The starting design is a 67-residue minibinder of three helices, set against cysteine proteinase inhibitor 6 from Oryzeae, the rice tribe. The target sequence shown may be a single domain of that protein. All structures and binding effects described here are predicted by computation, and none is measured in a laboratory.

Target: MAMTTRTLLLAAVCAAAALPRGWSPIKNIDDPHIQELGRWAITENNRVSPSDELTFHRVTGGEQQVVSGMNYRLEIEAASGGGDVTGSYGAVVFEQEWSNTRKLISFDKNHNF

Starting design: SIEDEVALRITLGVQKLARLERRKARGEDPGELRRQIEETFDKVMGVAREYDPDTYKILKKIDDALQ

Folding the sequences together gives this model.
Amino acid sequence: MAMTTRTLLLAAVCAAAALPRGWSPIKNIDDPHIQELGRWAITENNRVSPSDELTFHRVTGGEQQVVSGMNYRLEIEAASGGGDVTGSYGAVVFEQEWSNTRKLISFDKNHNF
Amino acid sequence: SIEDEVALRITLGVQKLARLERRKARGEDPGELRRQIEETFDKVMGVAREYDPDTYKILKKIDDALQ
């Protein structure tokens, strides 16, 4: 019996009890999947707002929230026009891998105070 | 909370498992996903043993039976 079967059984038992939770910090921000989510958020925002094209640089931080799937609230550095970073952006991305679903819930330029 | 941490780890594990299965279906490299999934669920079992020993006993019994 492979690791996948043990993992499936444990996941099925525990995921059935999953309830919406609070936001928790993303501990490994350099995880390739987290960086890919940030890149995707920029690409998706460029698709719906083509006049404000941004170039992704990196995800610098964020939080995650258990829903039916995962919400990611990401802090993204990006550049207008592809040069040096010109701003910081907040994106909320919903991801439900078992249905191959990913949605950009919100995208806003951060206005530091 | 400890319950929030357990729910988080389980959901991350399920997300990674679904991603792994998709890569396998496409003939793509699984990368570190298998290791990350195992590590995630080992941590969940450790937390369950400490904070929900009744659930841990059930999960461990099932896991042993599947070995």

The binder's first helix makes most of the interface. Its Leu8, Thr11 and Leu12 cover a largely nonpolar patch around target Val66 and Met70, while its Gln15, Arg19 and Arg22 make polar contacts around target Glu97. The other two helices meet the target's N-terminal stretch, where binder Asp63 forms a salt bridge with target Arg6. Each trial mutates the incumbent, the best design so far, which at the outset is this one.

Is the D63I version a better binder than the starting design?

Prediction: Yes, it is the better binder. Asp63, on the binder's third helix, gives up its salt bridge with target Arg6, and the isoleucine finds no lasting partner. The binder shifts, bringing its Glu21 against target Thr5 and its Ile58 against target Ala11 and Ala12, while its Ile10, Val14 and Leu17 lose contacts. The benefit may come from this new seating, since the contacts at position 63 do not explain it. D63I is carried forward.

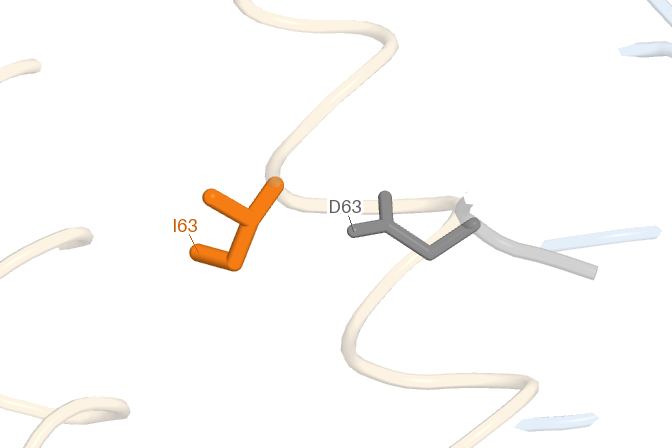
D63I, with the old binder laid onto the new pose, the old side chain gray and the new one orange; target residues, blue in these close-ups, are too distant to be drawn here. These views use one predicted model apiece and draw its polar contacts as dashes; the text follows the consensus of the predictions, so the two can differ.

Could Q15Y give the binder a tighter hold on the target?

Prediction: No, a far looser hold. Gln15, midway along the binder's first helix, rests against target Met70 and Glu97 and hydrogen-bonds to the backbone of target Glu95 and Glu97. With tyrosine, the binder cannot be placed reliably. A rigid ring probably cannot reproduce the bonds made by glutamine's slim, flexible amide.

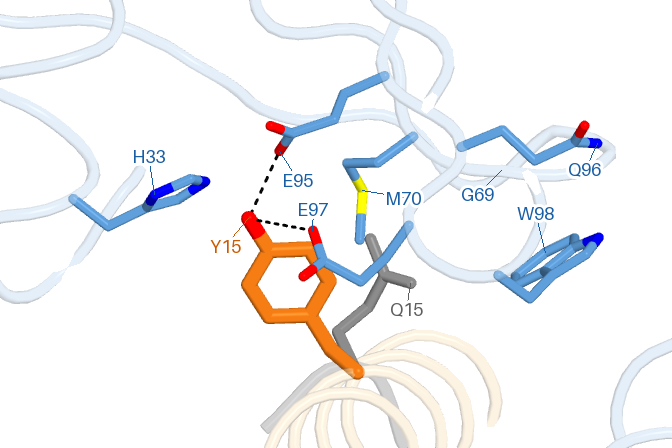
Q15Y, with target residues including Met70, Glu95, Glu97 and Trp98.

Does L8G make this binder stickier to the target?

Prediction: No, much less sticky. Leu8, on the binder's first helix, lies across target Gln64, Val66 and Met70, and the glycine variant has no trustworthy pose. Removing the side chain likely uncovers this patch, and glycine also tends to destabilize helices.

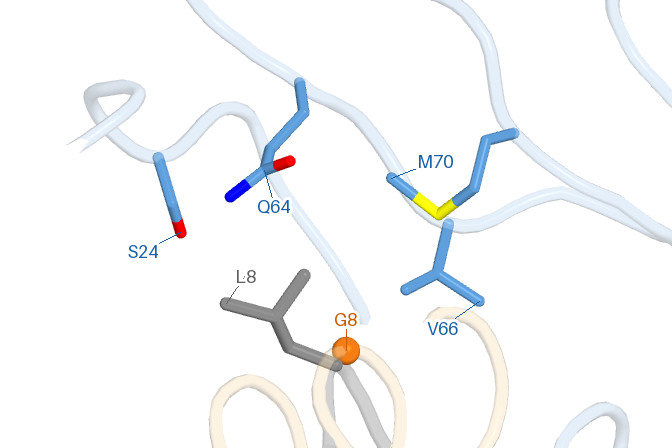
L8G, with the variant laid onto the earlier pose beside target Ser24, Gln64, Val66 and Met70.

In the computational model, does Q15H+A18S tighten or loosen the complex?

Prediction: It loosens the complex. Binder His15 touches target Met70, Glu95, Glu97 and Trp98 but lacks glutamine's backbone hydrogen bonds. Nearby on the same helix, Ser18 trades alanine's nonpolar contact with target Trp98 for a hydrogen bond to its backbone. The pose moves, and binder Glu21 and Ile58 lose the contacts they gained with D63I. Losing the Gln15 bonds is a plausible cause, consistent with Q15Y, but this trial cannot separate the two mutations.

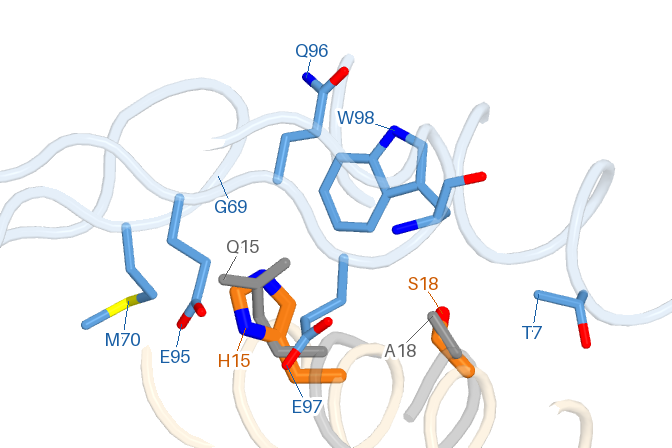
Q15H+A18S, with target residues including Met70, Glu95, Glu97 and Trp98.

Does T11S compromise binding?

Prediction: Yes, binding is compromised. Thr11, on the binder's first helix, nestles against target Val66, Gly69 and Met70. Serine keeps the hydroxyl but drops the methyl group, and the binder's placement becomes uncertain. That methyl probably helps fill the space against the target.

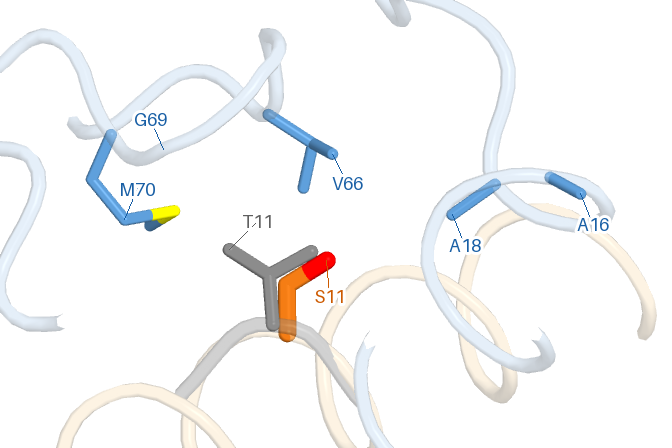
T11S, with target residues including Val66, Gly69 and Met70.

Is the T11I version a better binder than the incumbent?

Prediction: No, it is a poorer binder. Isoleucine reaches the same target Val66, Gly69 and Met70 as threonine, while binder Ile58 loses touch with target Ala11. These contacts say little about the decline. Together with T11S, the result suggests that the site suits threonine's particular size and polarity. The incumbent still carries only D63I.

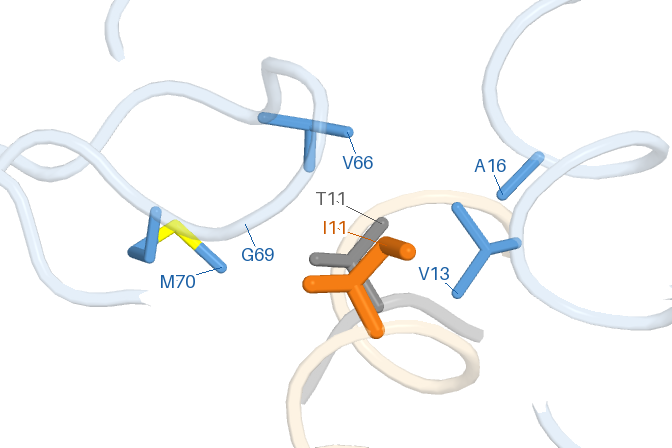
T11I, with target residues including Val66, Gly69 and Met70.

Could I2E+I10V give the binder a tighter hold?

Prediction: Yes, a far tighter hold. Both mutations are on the binder's first helix. Position 2 has no persistent target contact before or after, and at position 10 the isoleucine's contact with target Ala16 gives way to valine's faint one with target Cys14. The binder resettles: its Val14 gains target Leu10 and Ala11, its Glu21 hydrogen-bonds to the backbone of target Thr4, and its Arg9 no longer sits near the like-charged target Lys27. Binder Ala18 leaves target Trp98, and Glu21 leaves target Thr5.

A smaller residue at position 10 may permit this seating, and glutamate generally suits the start of a helix, but neither mutation is tested alone. Both join the incumbent.

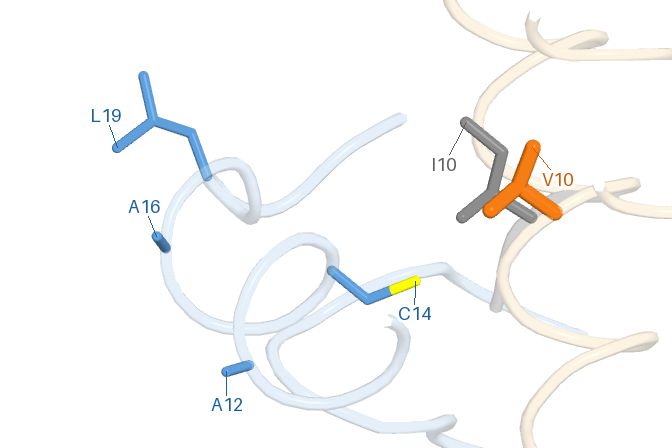
I10V, with target Ala12, Cys14, Ala16 and Leu19.

Does I37F make this binder stickier?

Prediction: No, about equally sticky. Ile37, on the binder's second helix, only grazes target Arg6, whereas phenylalanine lies against both Arg6 and Met3. Binder Lys24 also reaches target Met3, but binder Leu66 loses target Thr5. Extra contact near the target's N-terminus seems to be worth little, and the mutation is not kept.

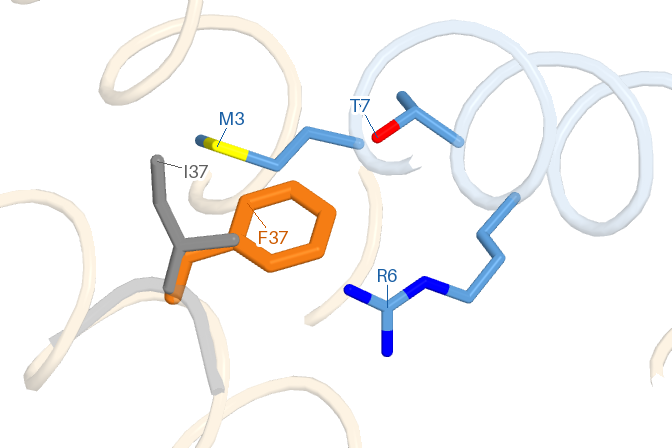
I37F, with target Met3, Arg6 and Thr7.

Does A25V+F41L tighten or loosen the complex?

Prediction: Neither; the modelled complex is about as tight as before. Near the end of the binder's first helix, Ala25 brushes target Met1 and Ala2, and valine makes firmer contact with Met1. On the second helix, Phe41 touches target Arg6 and Leu10, while the smaller leucine keeps only Arg6. Binder Ala18 and Arg22 pick up target Trp98 and Asn100, respectively. Gains and losses may cancel, or all may be minor. The incumbent stays.

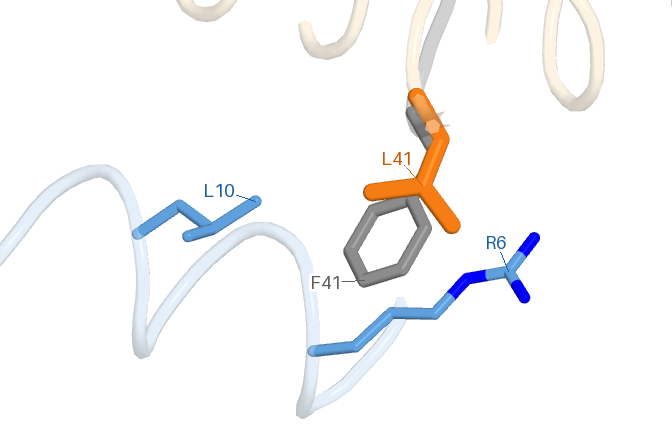
F41L, with target Arg6 and Leu10.

Does I63D compromise binding?

Prediction: Yes, binding is severely compromised. In the incumbent's present pose, binder Ile63 leans on target Arg6. Restoring aspartate might seem to offer the original salt bridge, yet no dependable pose emerges. This seating may favor isoleucine's shape against the arginine, whose long side chain offers a nonpolar surface as well as a charge.

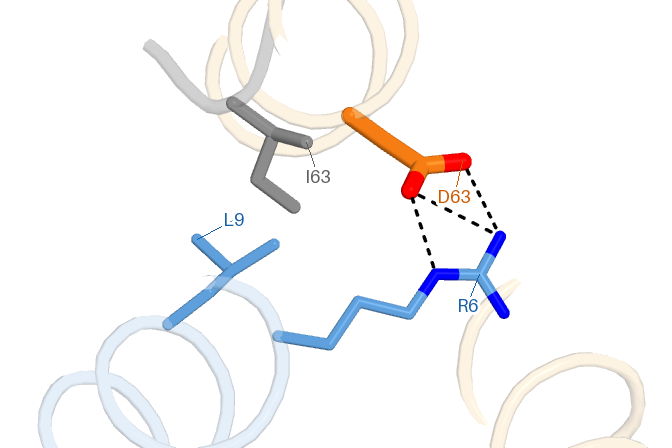
I63D, with target Arg6 and Leu9.

Is the I62E version a better binder than the incumbent?

Prediction: Yes, it is the better binder. Ile62, on the binder's third helix, sits against target Leu9, which glutamate only skims. Along the same helix, Leu59 gains target Leu10 and Leu66 gains target Arg6. Glutamate forms no salt bridge, so the benefit may be indirect, with the helix settling more favorably against the target. I62E is carried forward.

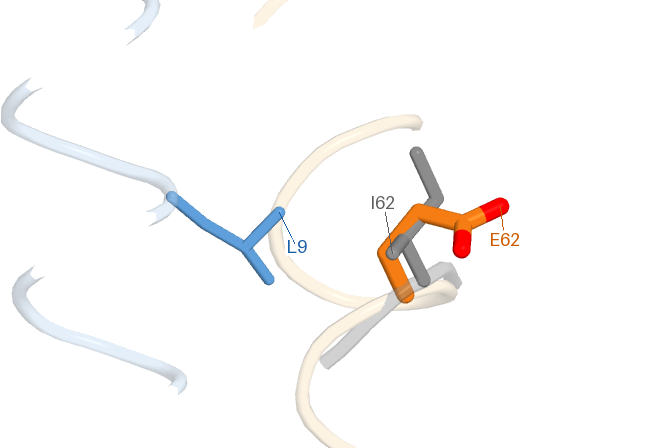
I62E, with target Leu9.

Could P30T+I63L give the binder a tighter hold?

Prediction: No, a looser hold. Position 30, on the binder's second helix, stays clear of the target as either residue. Leu63 fails to keep isoleucine's contact with target Arg6, and the pose shifts. Binder Gln36 gains a hydrogen bond to target Asp31, but binder Val14 loses target Cys14 and binder Glu21 loses its bond to the backbone of target Thr4. Isoleucine's shape may matter beyond its hydrophobicity, although replacing the proline could equally contribute.

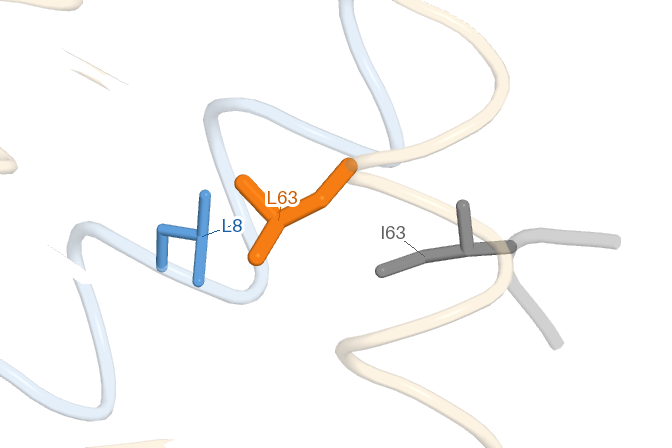
I63L, with the old binder laid onto the new pose beside target Leu8.

Does V14N make this binder stickier?

Prediction: No, far less sticky. Val14, on the binder's first helix, is tucked among target Leu10, Ala11, Cys14 and Trp98. Asparagine retains only a glancing contact with Trp98. The binder moves and its Glu21 comes away from target Thr4, and a new salt bridge from binder Arg19 to target Glu95 does not make up the loss. A polar amide is probably ill suited to this hydrophobic pocket.

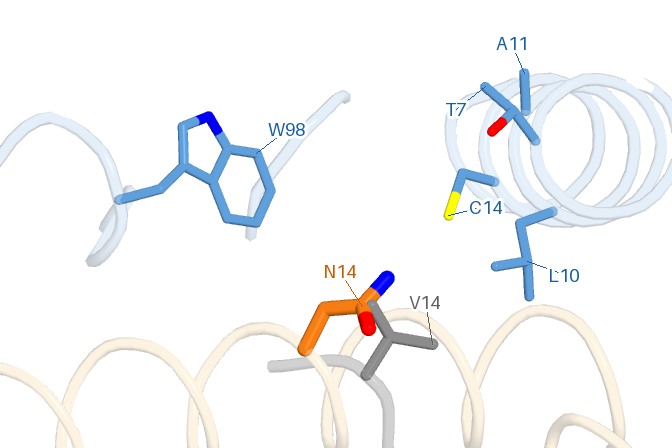
V14N, with target Thr7, Leu10, Ala11, Cys14 and Trp98.

Does R19H tighten or loosen the complex?

Prediction: It loosens the complex greatly. Arg19, on the binder's first helix, hydrogen-bonds to target His33 and forms a salt bridge with target Glu97. With histidine, the model cannot settle on a pose. Being shorter and mostly uncharged, histidine likely cannot serve both partners.

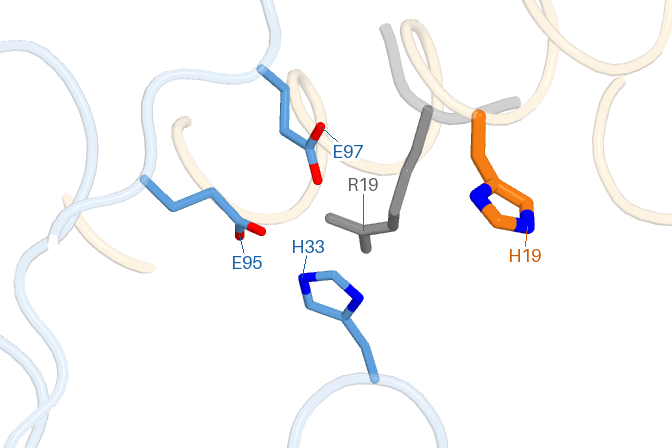
R19H, with the variant laid onto the earlier pose beside target His33, Glu95 and Glu97.

Does A25I compromise binding?

Prediction: No, binding is intact and about the same. Alanine and isoleucine at binder position 25 both touch target Ala2. Binder Ala18 gains target Trp98, while binder Leu66 loses target Arg6. As the earlier valine variant also suggests, this edge of the interface appears to accept bulk without rewarding it. The mutation is not kept.

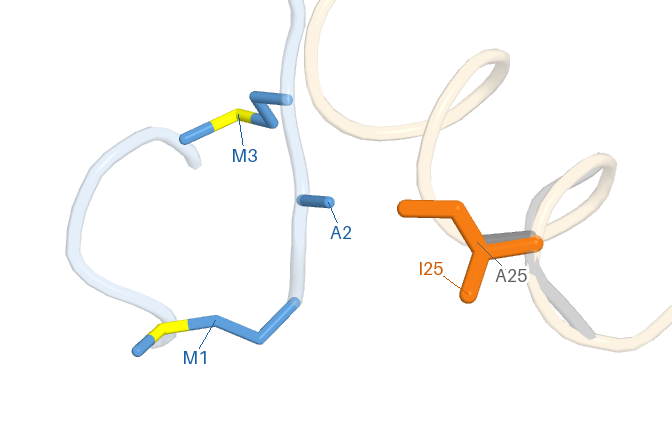
A25I, with target Met1, Ala2 and Met3.

Is the L8W version a better binder than the incumbent?

Prediction: No, it is a far poorer binder. Binder Leu8 still covers target Gln64, Val66 and Met70, and tryptophan leaves the binding position in doubt. Its double ring is probably too bulky. Since glycine also fares badly, the site seems to call for a medium-sized hydrophobic side chain.

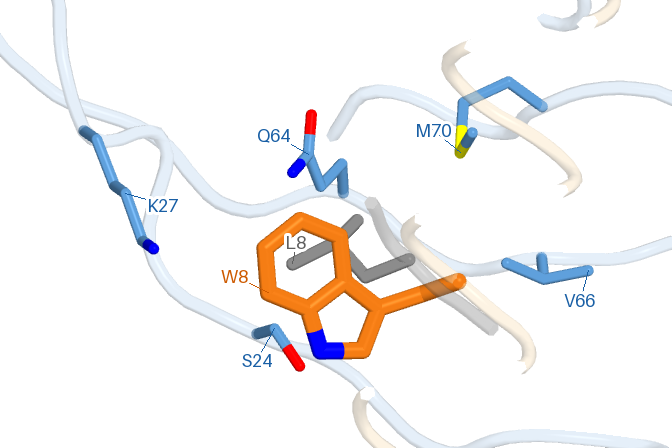
L8W, with target residues including Gln64, Val66 and Met70.

The best design overall carries I2E+I10V+I62E+D63I. It is predicted to bind far better than the starting design, with a confidently modelled interface.

Final design: SEEDEVALRVTLGVQKLARLERRKARGEDPGELRRQIEETFDKVMGVAREYDPDTYKILKKEIDALQ

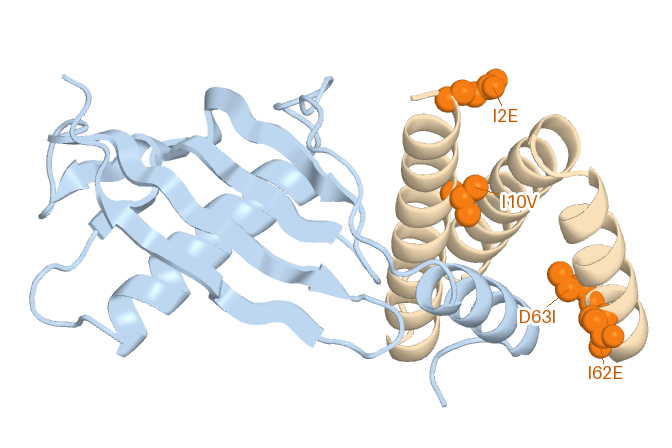
The whole final complex, with the target pale blue, the binder pale orange and the side chains that differ from the start as orange spheres.

What does this target want from a binder?

The predictions favor a first helix with closely fitted side chains: leucine at binder position 8 over target Gln64, Val66 and Met70, threonine at 11 beside target Gly69, and a small hydrophobic residue such as valine at 14 among target Leu10, Ala11, Cys14 and Trp98. Next to these, they favor glutamine at 15 to bond with the target backbone at Glu95 and Glu97, and arginine at 19 to reach target His33 and Glu97. Salt bridges from binder Asp4 and Arg22 and hydrogen bonds from binder Glu21 also feature in the final model, though no trial mutates those residues.

Around this core, the predictions favor Glu2 and Val10 as a pair, glutamate at 62, and isoleucine at 63 against target Arg6. These mutations seem to help through how the binder sits, as they make little new contact themselves. Added bulk at binder positions 25 and 37 brings no predicted gain. The changes to avoid are a much smaller or larger residue at 8, serine or isoleucine at 11, a polar amide at 14, a ring in place of Gln15 or Arg19, and aspartate at 63, despite the salt bridge it seems to offer.